# Substitutions in a minibinder against ribosomal protein bL17

The target is the bacterial large ribosomal subunit protein bL17.

Target sequence: MRHRNTKRKLGRKTGPRVSMLRNLVESVILYESIQTTKAKAKEARKIVEKLITIGKKGDLASRRQLMKYLYTDLSVKKILEVLAPKYKNRKGGYTRVTLLGTRKGDGAEIVKLELV

Starting binder sequence: QPVMSEATLAFVMRYLIEQVEKLPAGSPEARRALALVERYKAGDRSYRIAYRLFEVLAEEMDDDARALLKEFFERARRQ

The predicted pose of the binder on its target:
Amino acid sequence: MRHRNTKRKLGRKTGPRVSMLRNLVESVILYESIQTTKAKAKEARKIVEKLITIGKKGDLASRRQLMKYLYTDLSVKKILEVLAPKYKNRKGGYTRVTLLGTRKGDGAEIVKLELV
Amino acid sequence: QPVMSEATLAFVMRYLIEQVEKLPAGSPEARRALALVERYKAGDRSYRIAYRLFEVLAEEMDDDARALLKEFFERARRQ
């Protein structure tokens, strides 16, 4: 029928928001402190804390779970070798969000998302 | 208090050392990388050694890791 594949239009595109969120998570893991909007920080925070908890298990299955989400083996290794040992005796709460102000133009709240 | 975590800098250096295997054996790049690794082993733990090793490795590094490390070193320089 029509040469346009409707599936391509709906299912193929990865939104800029999904890529941006993964990049944000990678940045928190490596740099340990970033600035972003409050909305993005709330989403990234949940993922970062989950990934650190997964990394604390330290087994092969946990490594595979980390690799499914993270783009770089750099960030996977940082979780396993640095963050997981650092937070070994902490049960969640690995991140902190601090209000920095509002952005001109759209009024978005800007926060600092950082590892404790 | 250090502006950059010593643990993170040491981790970045270990990661970069692991990437040296990606360089063509016997190349000028491989010789430069190995010399930097020897300076590190001899006691130079400065961010500058890690940055120089990153520069040697950048073209062989996956694009996402290169971008993350480029920003990491820019943040380290500002601190």
């Amino acid at each position: 029928m029509r040469h346009r594949n409707t599936k391509r239009k709906l299912g193929r595109k990865t939104g800029p928001r999904v890529s941006m969120l993964r990049n944000l998570v990678e940045s928190v893991i490596l740099y340990e402190s970033i600035q972003t909007t409050k909305a993005k920080a709330k989403e990234a925070r949940k993922i970062v804390e989950k990934l650190i908890t997964i990394g604390k298990k330290g087994d092969l299955a946990s490594r595979r779970q980390l690799m499914k989400y993270l783009y770089t083996d750099l960030s996977v290794k940082k979780i396993l070798e640095v963050l997981a040992p650092k937070y070994k005796n902490r049960k969640g709460g690995y991140t902190r969000v601090t209000l920095l102000g509002t952005r001109k133009g759209d009024g978005a709240e800007i926060v600092k998302l950082e590892l404790v | 208090q250090p502006v950059m975590s010593e643990a993170t800098l040491a981790f970045v250096m270990r990661y970069l050392i692991e990437q040296v295997e990606k360089l063509p054996a016997g190349s000028p790049e491989a010789r430069r990388a190995l010399a930097l690794v020897e300076r590190y082993k001899a006691g130079d733990r400065s961010y500058r050694i890690a940055y120089r090793l990153f520069e040697v490795l950048a073209e062989e590094m996956d694009d996402d890791a290169r971008a993350l490390l480029k920003e990491f070193f820019e943040r380290a320089r500002r601190q």

All structures and all effects of substitutions are inferred by computation, not measured.

1. What do p.Ala30Lys, p.Leu68Ile and p.Glu71Arg do to the starting binder? The predicted effect is negative, so the start remains the running best. In binder helix 4, Ile68 keeps leucine's contacts with target Glu26, Leu30 and Tyr31 but loses Leu74, perhaps because it branches closer to the backbone. Arg71 only grazes target Tyr31, against which Glu71 rested. Position 30, in helix 2, has no stable target contact either way.

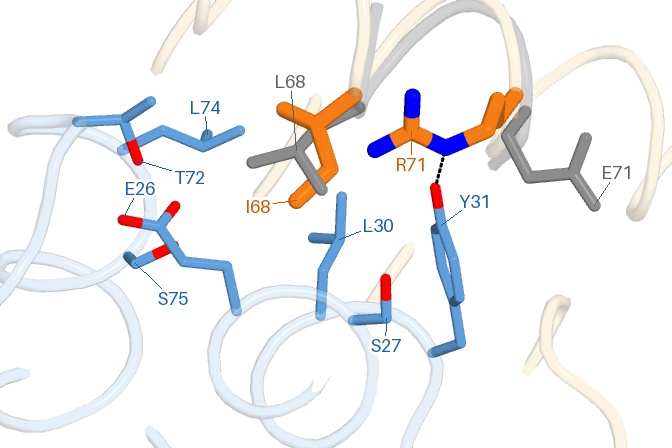
The p.Leu68Ile and p.Glu71Arg sites near target Leu30, Tyr31 and Leu74, with old side chains gray, new ones orange and target residues blue. Dashes in these pictures mark polar contacts in a single prediction; a bond that most other predictions lack is treated as absent in the text.

2. How does a mutant with p.Glu18Arg, p.Leu69Tyr and p.Glu71Met fare? It shows a large predicted loss and has no reliable pose. Glu18, in binder helix 1, formed a salt bridge with target Lys77, which arginine might repel. Tyrosine may also be too bulky where Leu69 met target Leu74.

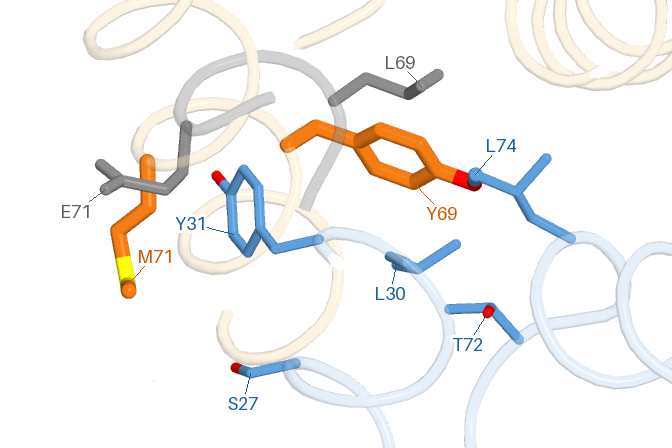
Substitutions p.Leu69Tyr and p.Glu71Met near target Tyr31 and Leu74.

3. What follows from p.Tyr15Phe, p.Phe72Trp and p.Arg75His? The predicted effect is strongly negative. Without the hydroxyl, Phe15 in helix 1 keeps target Leu74 but loses the charged Asp73 and Lys77. In helix 4, His75 still meets target Tyr31 but lacks arginine's hydrogen bond to the Ser33 backbone. Trp72 retains its packing and adds a backbone hydrogen bond with target Tyr31, without rescuing the mutant.

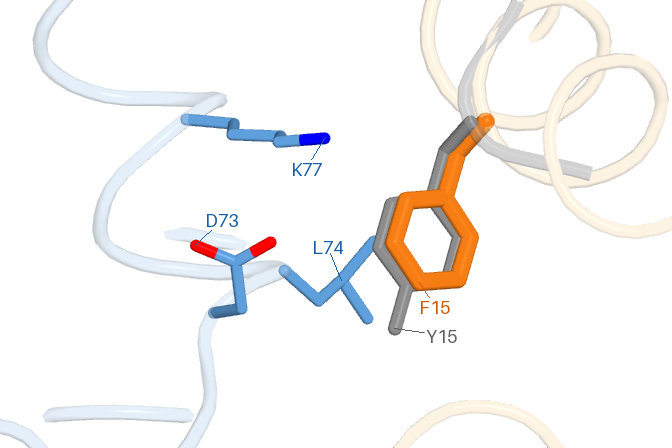
Substitution p.Tyr15Phe beside target Asp73, Leu74 and Lys77.

4. What happens with p.Glu18Phe, p.Leu69His and p.Phe72Gln? A large loss is predicted, and the binder's placement becomes uncertain. Leu69 and Phe72 covered target Leu74, Leu30 and Tyr31, a hydrophobic patch that probably suits polar replacements poorly. Phenylalanine at 18 also cannot form the salt bridge to target Lys77.

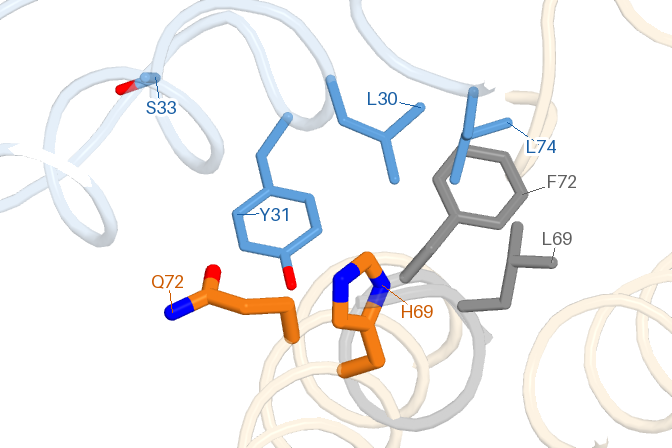
Substitutions p.Leu69His and p.Phe72Gln, laid onto the earlier pose near target Leu30, Tyr31 and Leu74.

5. Do p.Ala7Val, p.Arg14Met and p.Ala67Ile help or hurt? They give a predicted loss. In helix 1, Arg14 formed a salt bridge with target Glu81, whereas neutral Met14 finds no lasting partner, a plausible cause. Val7 only brushes target Val82, as alanine did, and position 67 stays out of the interface. Binder Thr8 and Glu71 also lose their packing against target Lys78 and Tyr31, respectively.

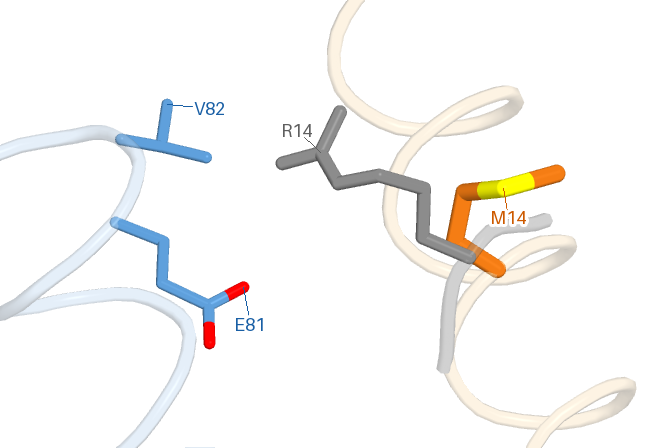
Substitution p.Arg14Met beside target Glu81 and Val82.

6. What is the effect of p.Glu18Asp, p.Ala65Trp and p.Arg75Gln? It is predicted to be strongly negative, leaving no dependable pose. The shorter Asp18 and Gln75 may fall short of target Lys77 and Ser33. In helix 4, tryptophan may not fit where Ala65 lightly touched target Thr72 and Leu74.

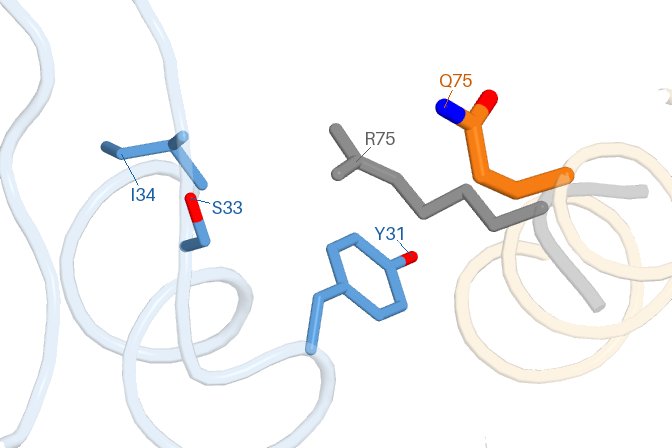
Substitution p.Arg75Gln, laid onto the earlier pose near target Tyr31, Ser33 and Ile34.

7. How do p.Ala7Arg, p.Phe11Tyr and p.Leu69Met compare with the running best? They bring a large predicted loss, and no clear binding mode emerges. Phe11, in helix 1, sat among target Leu74, Lys77, Lys78 and Val82, where an added hydroxyl might be costly to bury. Arg7 would also bring charge near target Val82, and Met69 would alter the packing at Leu74.

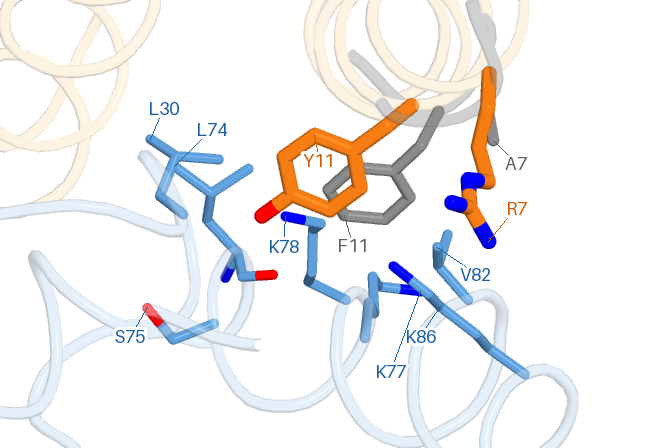
Substitutions p.Phe11Tyr and p.Ala7Arg, laid onto the earlier pose near target Leu74, Lys78 and Val82.

8. What comes of p.Met4Ile, p.Asp64Leu and p.Phe72Val? The predicted effect is positive, and this mutant becomes the running best. In helix 4, Asp64 touched only target Tyr71, while Leu64 also reaches Thr72, suggesting that this target loop accepts a nonpolar partner. Val72 keeps phenylalanine's contacts with target Leu30 and Tyr31, and Ile4, in a binder loop, now skims Tyr31. No single substitution can take the credit.

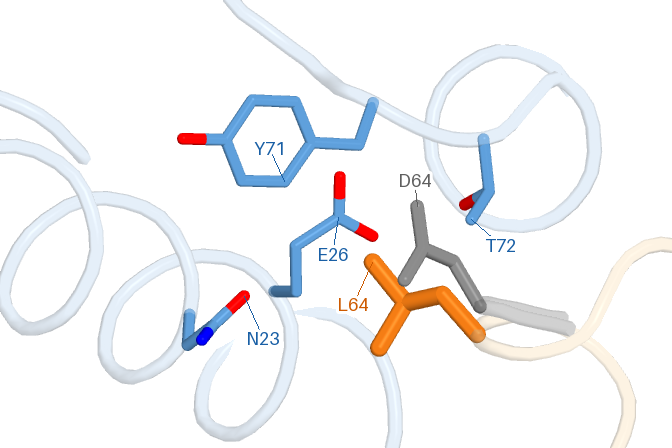
Substitution p.Asp64Leu beside target Tyr71 and Thr72.

9. What do p.Asp62Tyr, p.Val72Glu and p.Arg75Tyr do? The predicted loss is large, with the pose unresolved. Glu72 would put a charge against target Leu30 and Tyr31, and Tyr75 probably cannot reproduce arginine's hydrogen bond to target Ser33. Asp62, in a binder loop, had only a glancing contact with target Thr72.

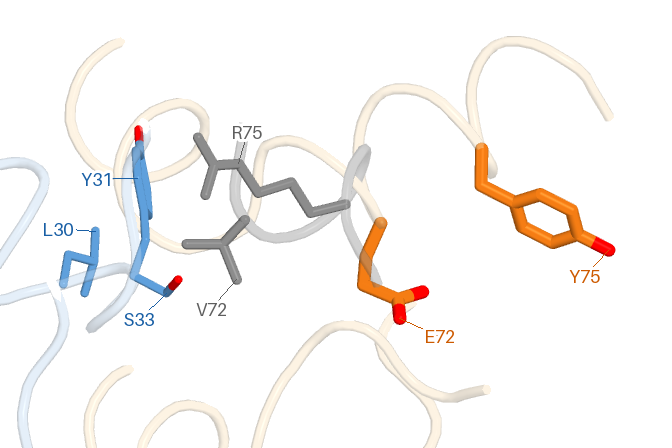
Substitutions p.Val72Glu and p.Arg75Tyr, laid onto the earlier pose near target Leu30, Tyr31 and Ser33.

10. Where do p.Phe11Trp, p.Tyr15Leu and p.Arg75Lys lead? They lead to a large predicted loss and no trustworthy pose. In the running best, Tyr15 hydrogen-bonds to target Asp73, which a leucine side chain cannot do. Trp11 may crowd the site between target Leu74 and Val82, while Lys75 keeps arginine's charge but not its flat, hydrogen-bonding head.

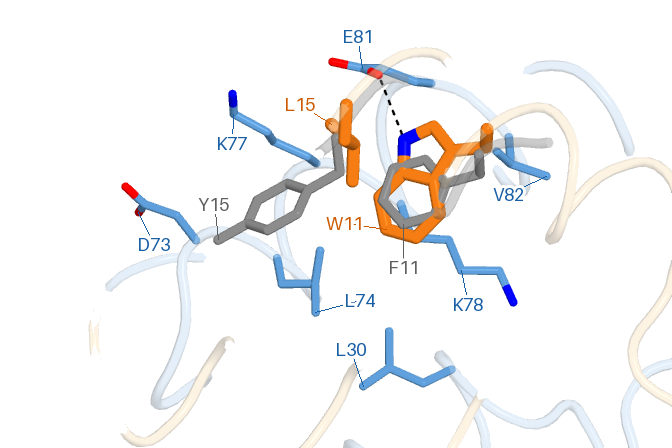
Substitutions p.Phe11Trp and p.Tyr15Leu near target Asp73, Leu74, Lys77 and Val82.

11. What about p.Ile4Gln, p.Leu64Asp and p.Val72Phe? Here the predicted effect is negative. Asp64 gives up target Thr72, Gln4 loses the faint contact with target Tyr31, and Phe72 has the same partners as valine. Positions 64 and 72 return to their starting residues, so the result agrees with mutant 8 without separating their contributions.

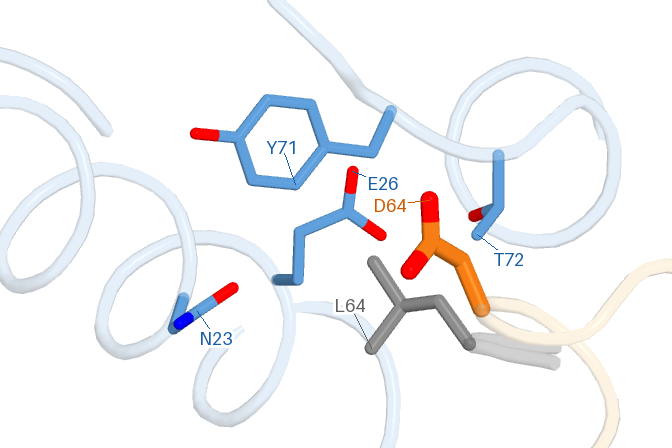
Substitution p.Leu64Asp beside target Tyr71 and Thr72.

12. How does the binder respond to p.Tyr15Ile, p.Asp62Glu and p.Leu69Met? The prediction is a large loss. Ile15 retains target Leu74 but loses the Asp73 hydrogen bond and the Lys77 contact, again suggesting that hydrophobicity alone is insufficient here. Glu62 makes no lasting contact. Met69 still lies against target Leu74, though binder Leu68 no longer does.

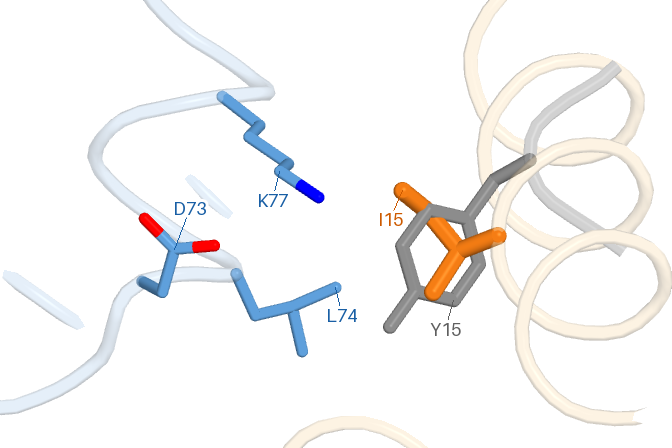
Substitution p.Tyr15Ile beside target Asp73, Leu74 and Lys77.

13. What results from p.Thr8Phe, p.Ala65Phe and p.Leu68Thr? The predicted effect is sharply negative, and the binder cannot be placed with confidence. In helix 1, Phe8 lacks the hydroxyl of Thr8, which hydrogen-bonded to target Glu32 and Lys78. Thr68 offers less nonpolar surface to target Leu30 and Leu74, and Phe65 may be too large for its site.

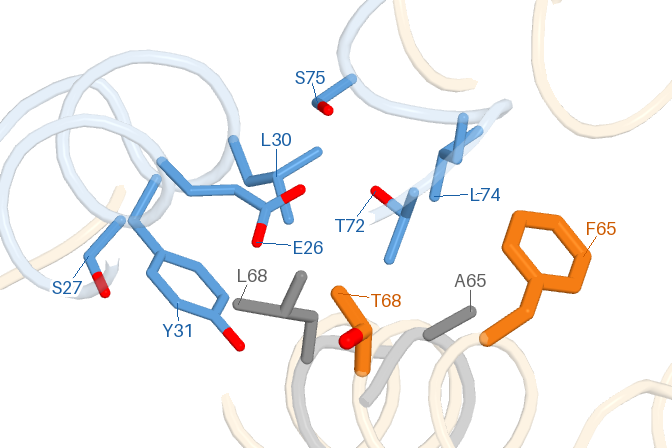
Substitutions p.Leu68Thr and p.Ala65Phe near target Leu30, Thr72 and Leu74.

14. How does the combination of p.Phe11Trp, p.Arg14Asp and p.Tyr15Ala perform? It suffers a large predicted loss, without a settled pose. Ala15 removes the side chain that spanned target Asp73, Leu74 and Lys77, and Asp14 may repel target Glu81. Trp11 again accompanies a change at position 15, so its own effect is unknown.

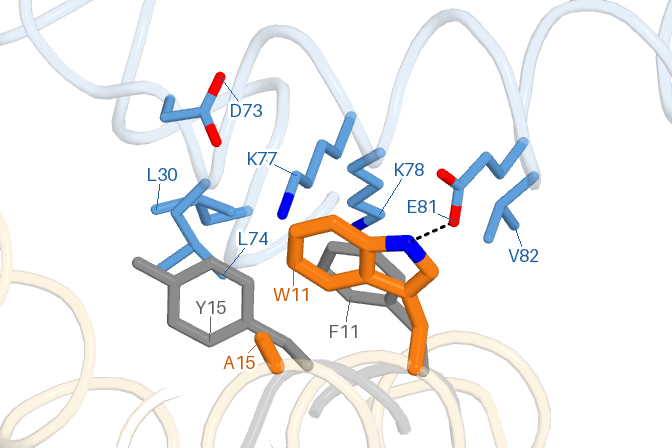
Substitutions p.Phe11Trp and p.Tyr15Ala near target Asp73, Leu74, Lys77 and Lys78.

15. What changes with p.Thr8Arg, p.Arg14Asp and p.Leu69Asp? A strongly negative effect is predicted, and the pose is again in doubt. Each new charge could be mismatched: Arg8 near target Lys78, Asp14 near target Glu81, and Asp69 against the target's nonpolar Leu74.

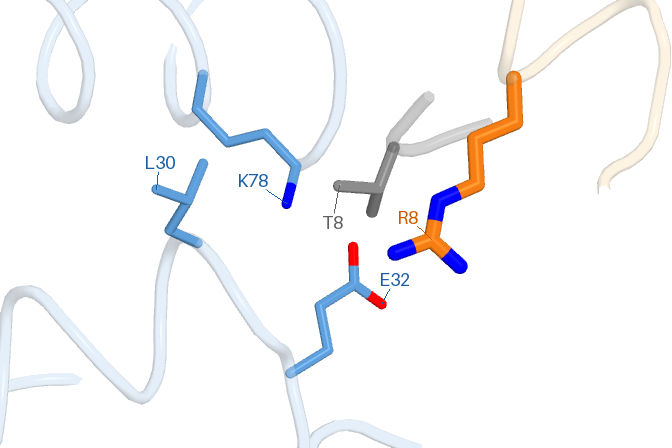
Substitution p.Thr8Arg, laid onto the earlier pose near target Leu30, Glu32 and Lys78.

16. Do p.Phe11Leu, p.Leu64Phe and p.Leu68Ile bring a gain or a loss? They bring a large predicted loss. Leu11 loses target Leu74 and Val82, Phe64 loses target Thr72, and Ile68 loses target Leu74, as in mutant 1. Binder Thr8 also drops its hydrogen bond to target Glu32. All three replacements are hydrophobic, so shape appears to matter too.

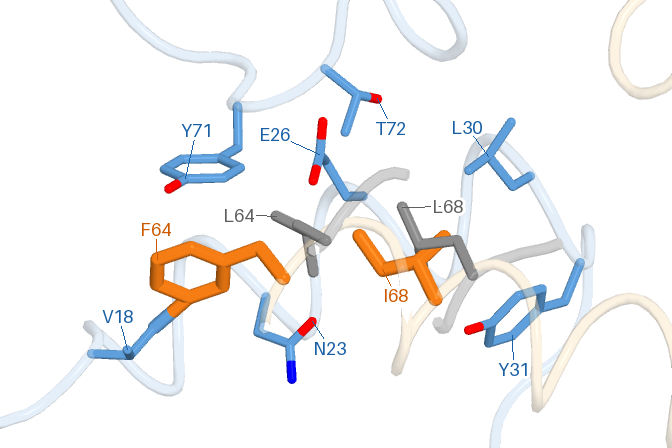
Substitutions p.Leu68Ile and p.Leu64Phe near target Glu26, Leu30, Tyr31 and Tyr71.

17. What is the outcome of p.Ser5Thr, p.Leu68Asn and p.Val72Leu? The predicted effect is strongly negative, and the binder adopts another pose. Asn68 leaves the patch around target Leu30 for Ile34 and Gln35, hydrogen-bonding to the latter's backbone. Leu72 keeps only target Tyr31, and binder loop residue 5 loses its light touch on target Glu32. Leu68 may therefore help anchor the original pose.

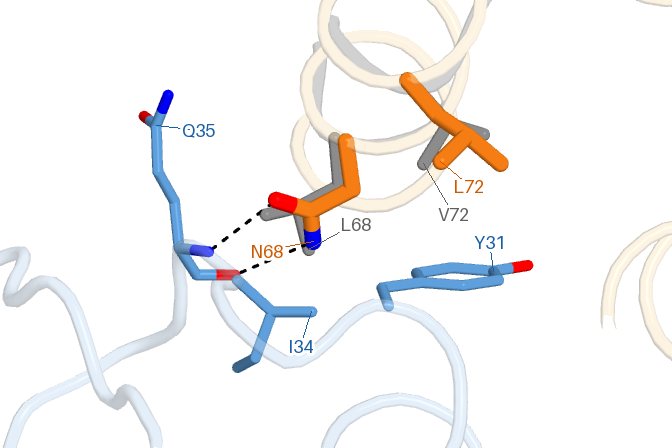
Substitutions p.Leu68Asn and p.Val72Leu near target Tyr31, Ile34 and Gln35, with the old binder laid onto the new pose.

18. How does a mutant with p.Leu9Phe, p.Met13Phe and p.Ala65Val fare? It shows a predicted gain and becomes the running best. Val65 settles against target Thr72 and Leu74, which alanine scarcely reached, so it may fill a small gap. Binder Tyr15 also gains packing against target Asp73. Positions 9 and 13, in helix 1, have no stable target contacts before or after, leaving any contribution from them unexplained.

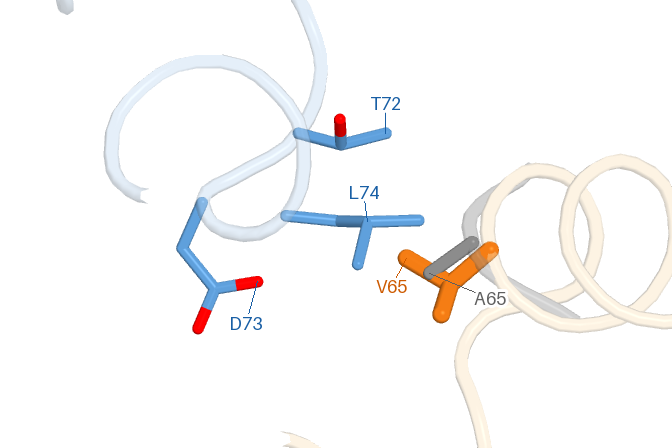
Substitution p.Ala65Val beside target Thr72, Asp73 and Leu74.

Mutant 18 is the best overall, with a confidently modelled interface and a large predicted gain over the start. It carries p.Met4Ile, p.Leu9Phe, p.Met13Phe, p.Asp64Leu, p.Ala65Val and p.Phe72Val.

Final binder sequence: QPVISEATFAFVFRYLIEQVEKLPAGSPEARRALALVERYKAGDRSYRIAYRLFEVLAEEMDDLVRALLKEVFERARRQ

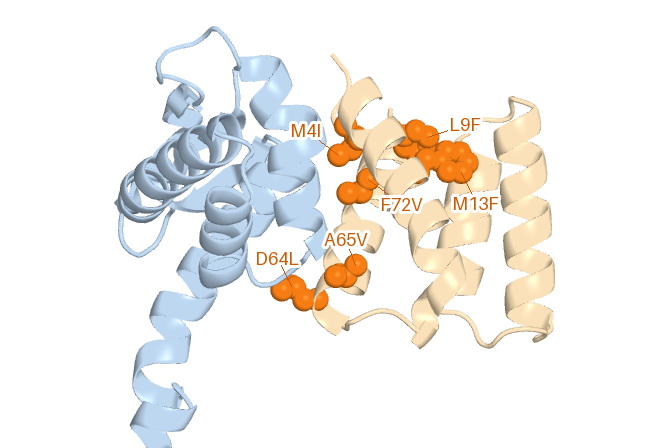
The final complex, with the target pale blue, the binder pale orange and side chains that differ from the start as orange spheres.

The predictions favor a binder whose helices 1 and 4 cover target Leu30, Tyr31 and Leu74 and their neighbors with well-fitted nonpolar side chains: phenylalanine at 11, leucines at 64, 68 and 69, and compact valines at 65 and 72. Around these they favor polar binder residues matched to target partners: Thr8 to Glu32 and Lys78, Arg14 to Glu81, Tyr15 to Asp73, Glu18 to Lys77, and Arg75 to the Ser33 backbone. They disfavor disrupting those pairs, reshaping Phe11 or Leu68, placing large rings at 65, and putting polar or charged side chains at 68, 69 or 72. Because the substitutions always come in groups, each single-position preference remains an inference.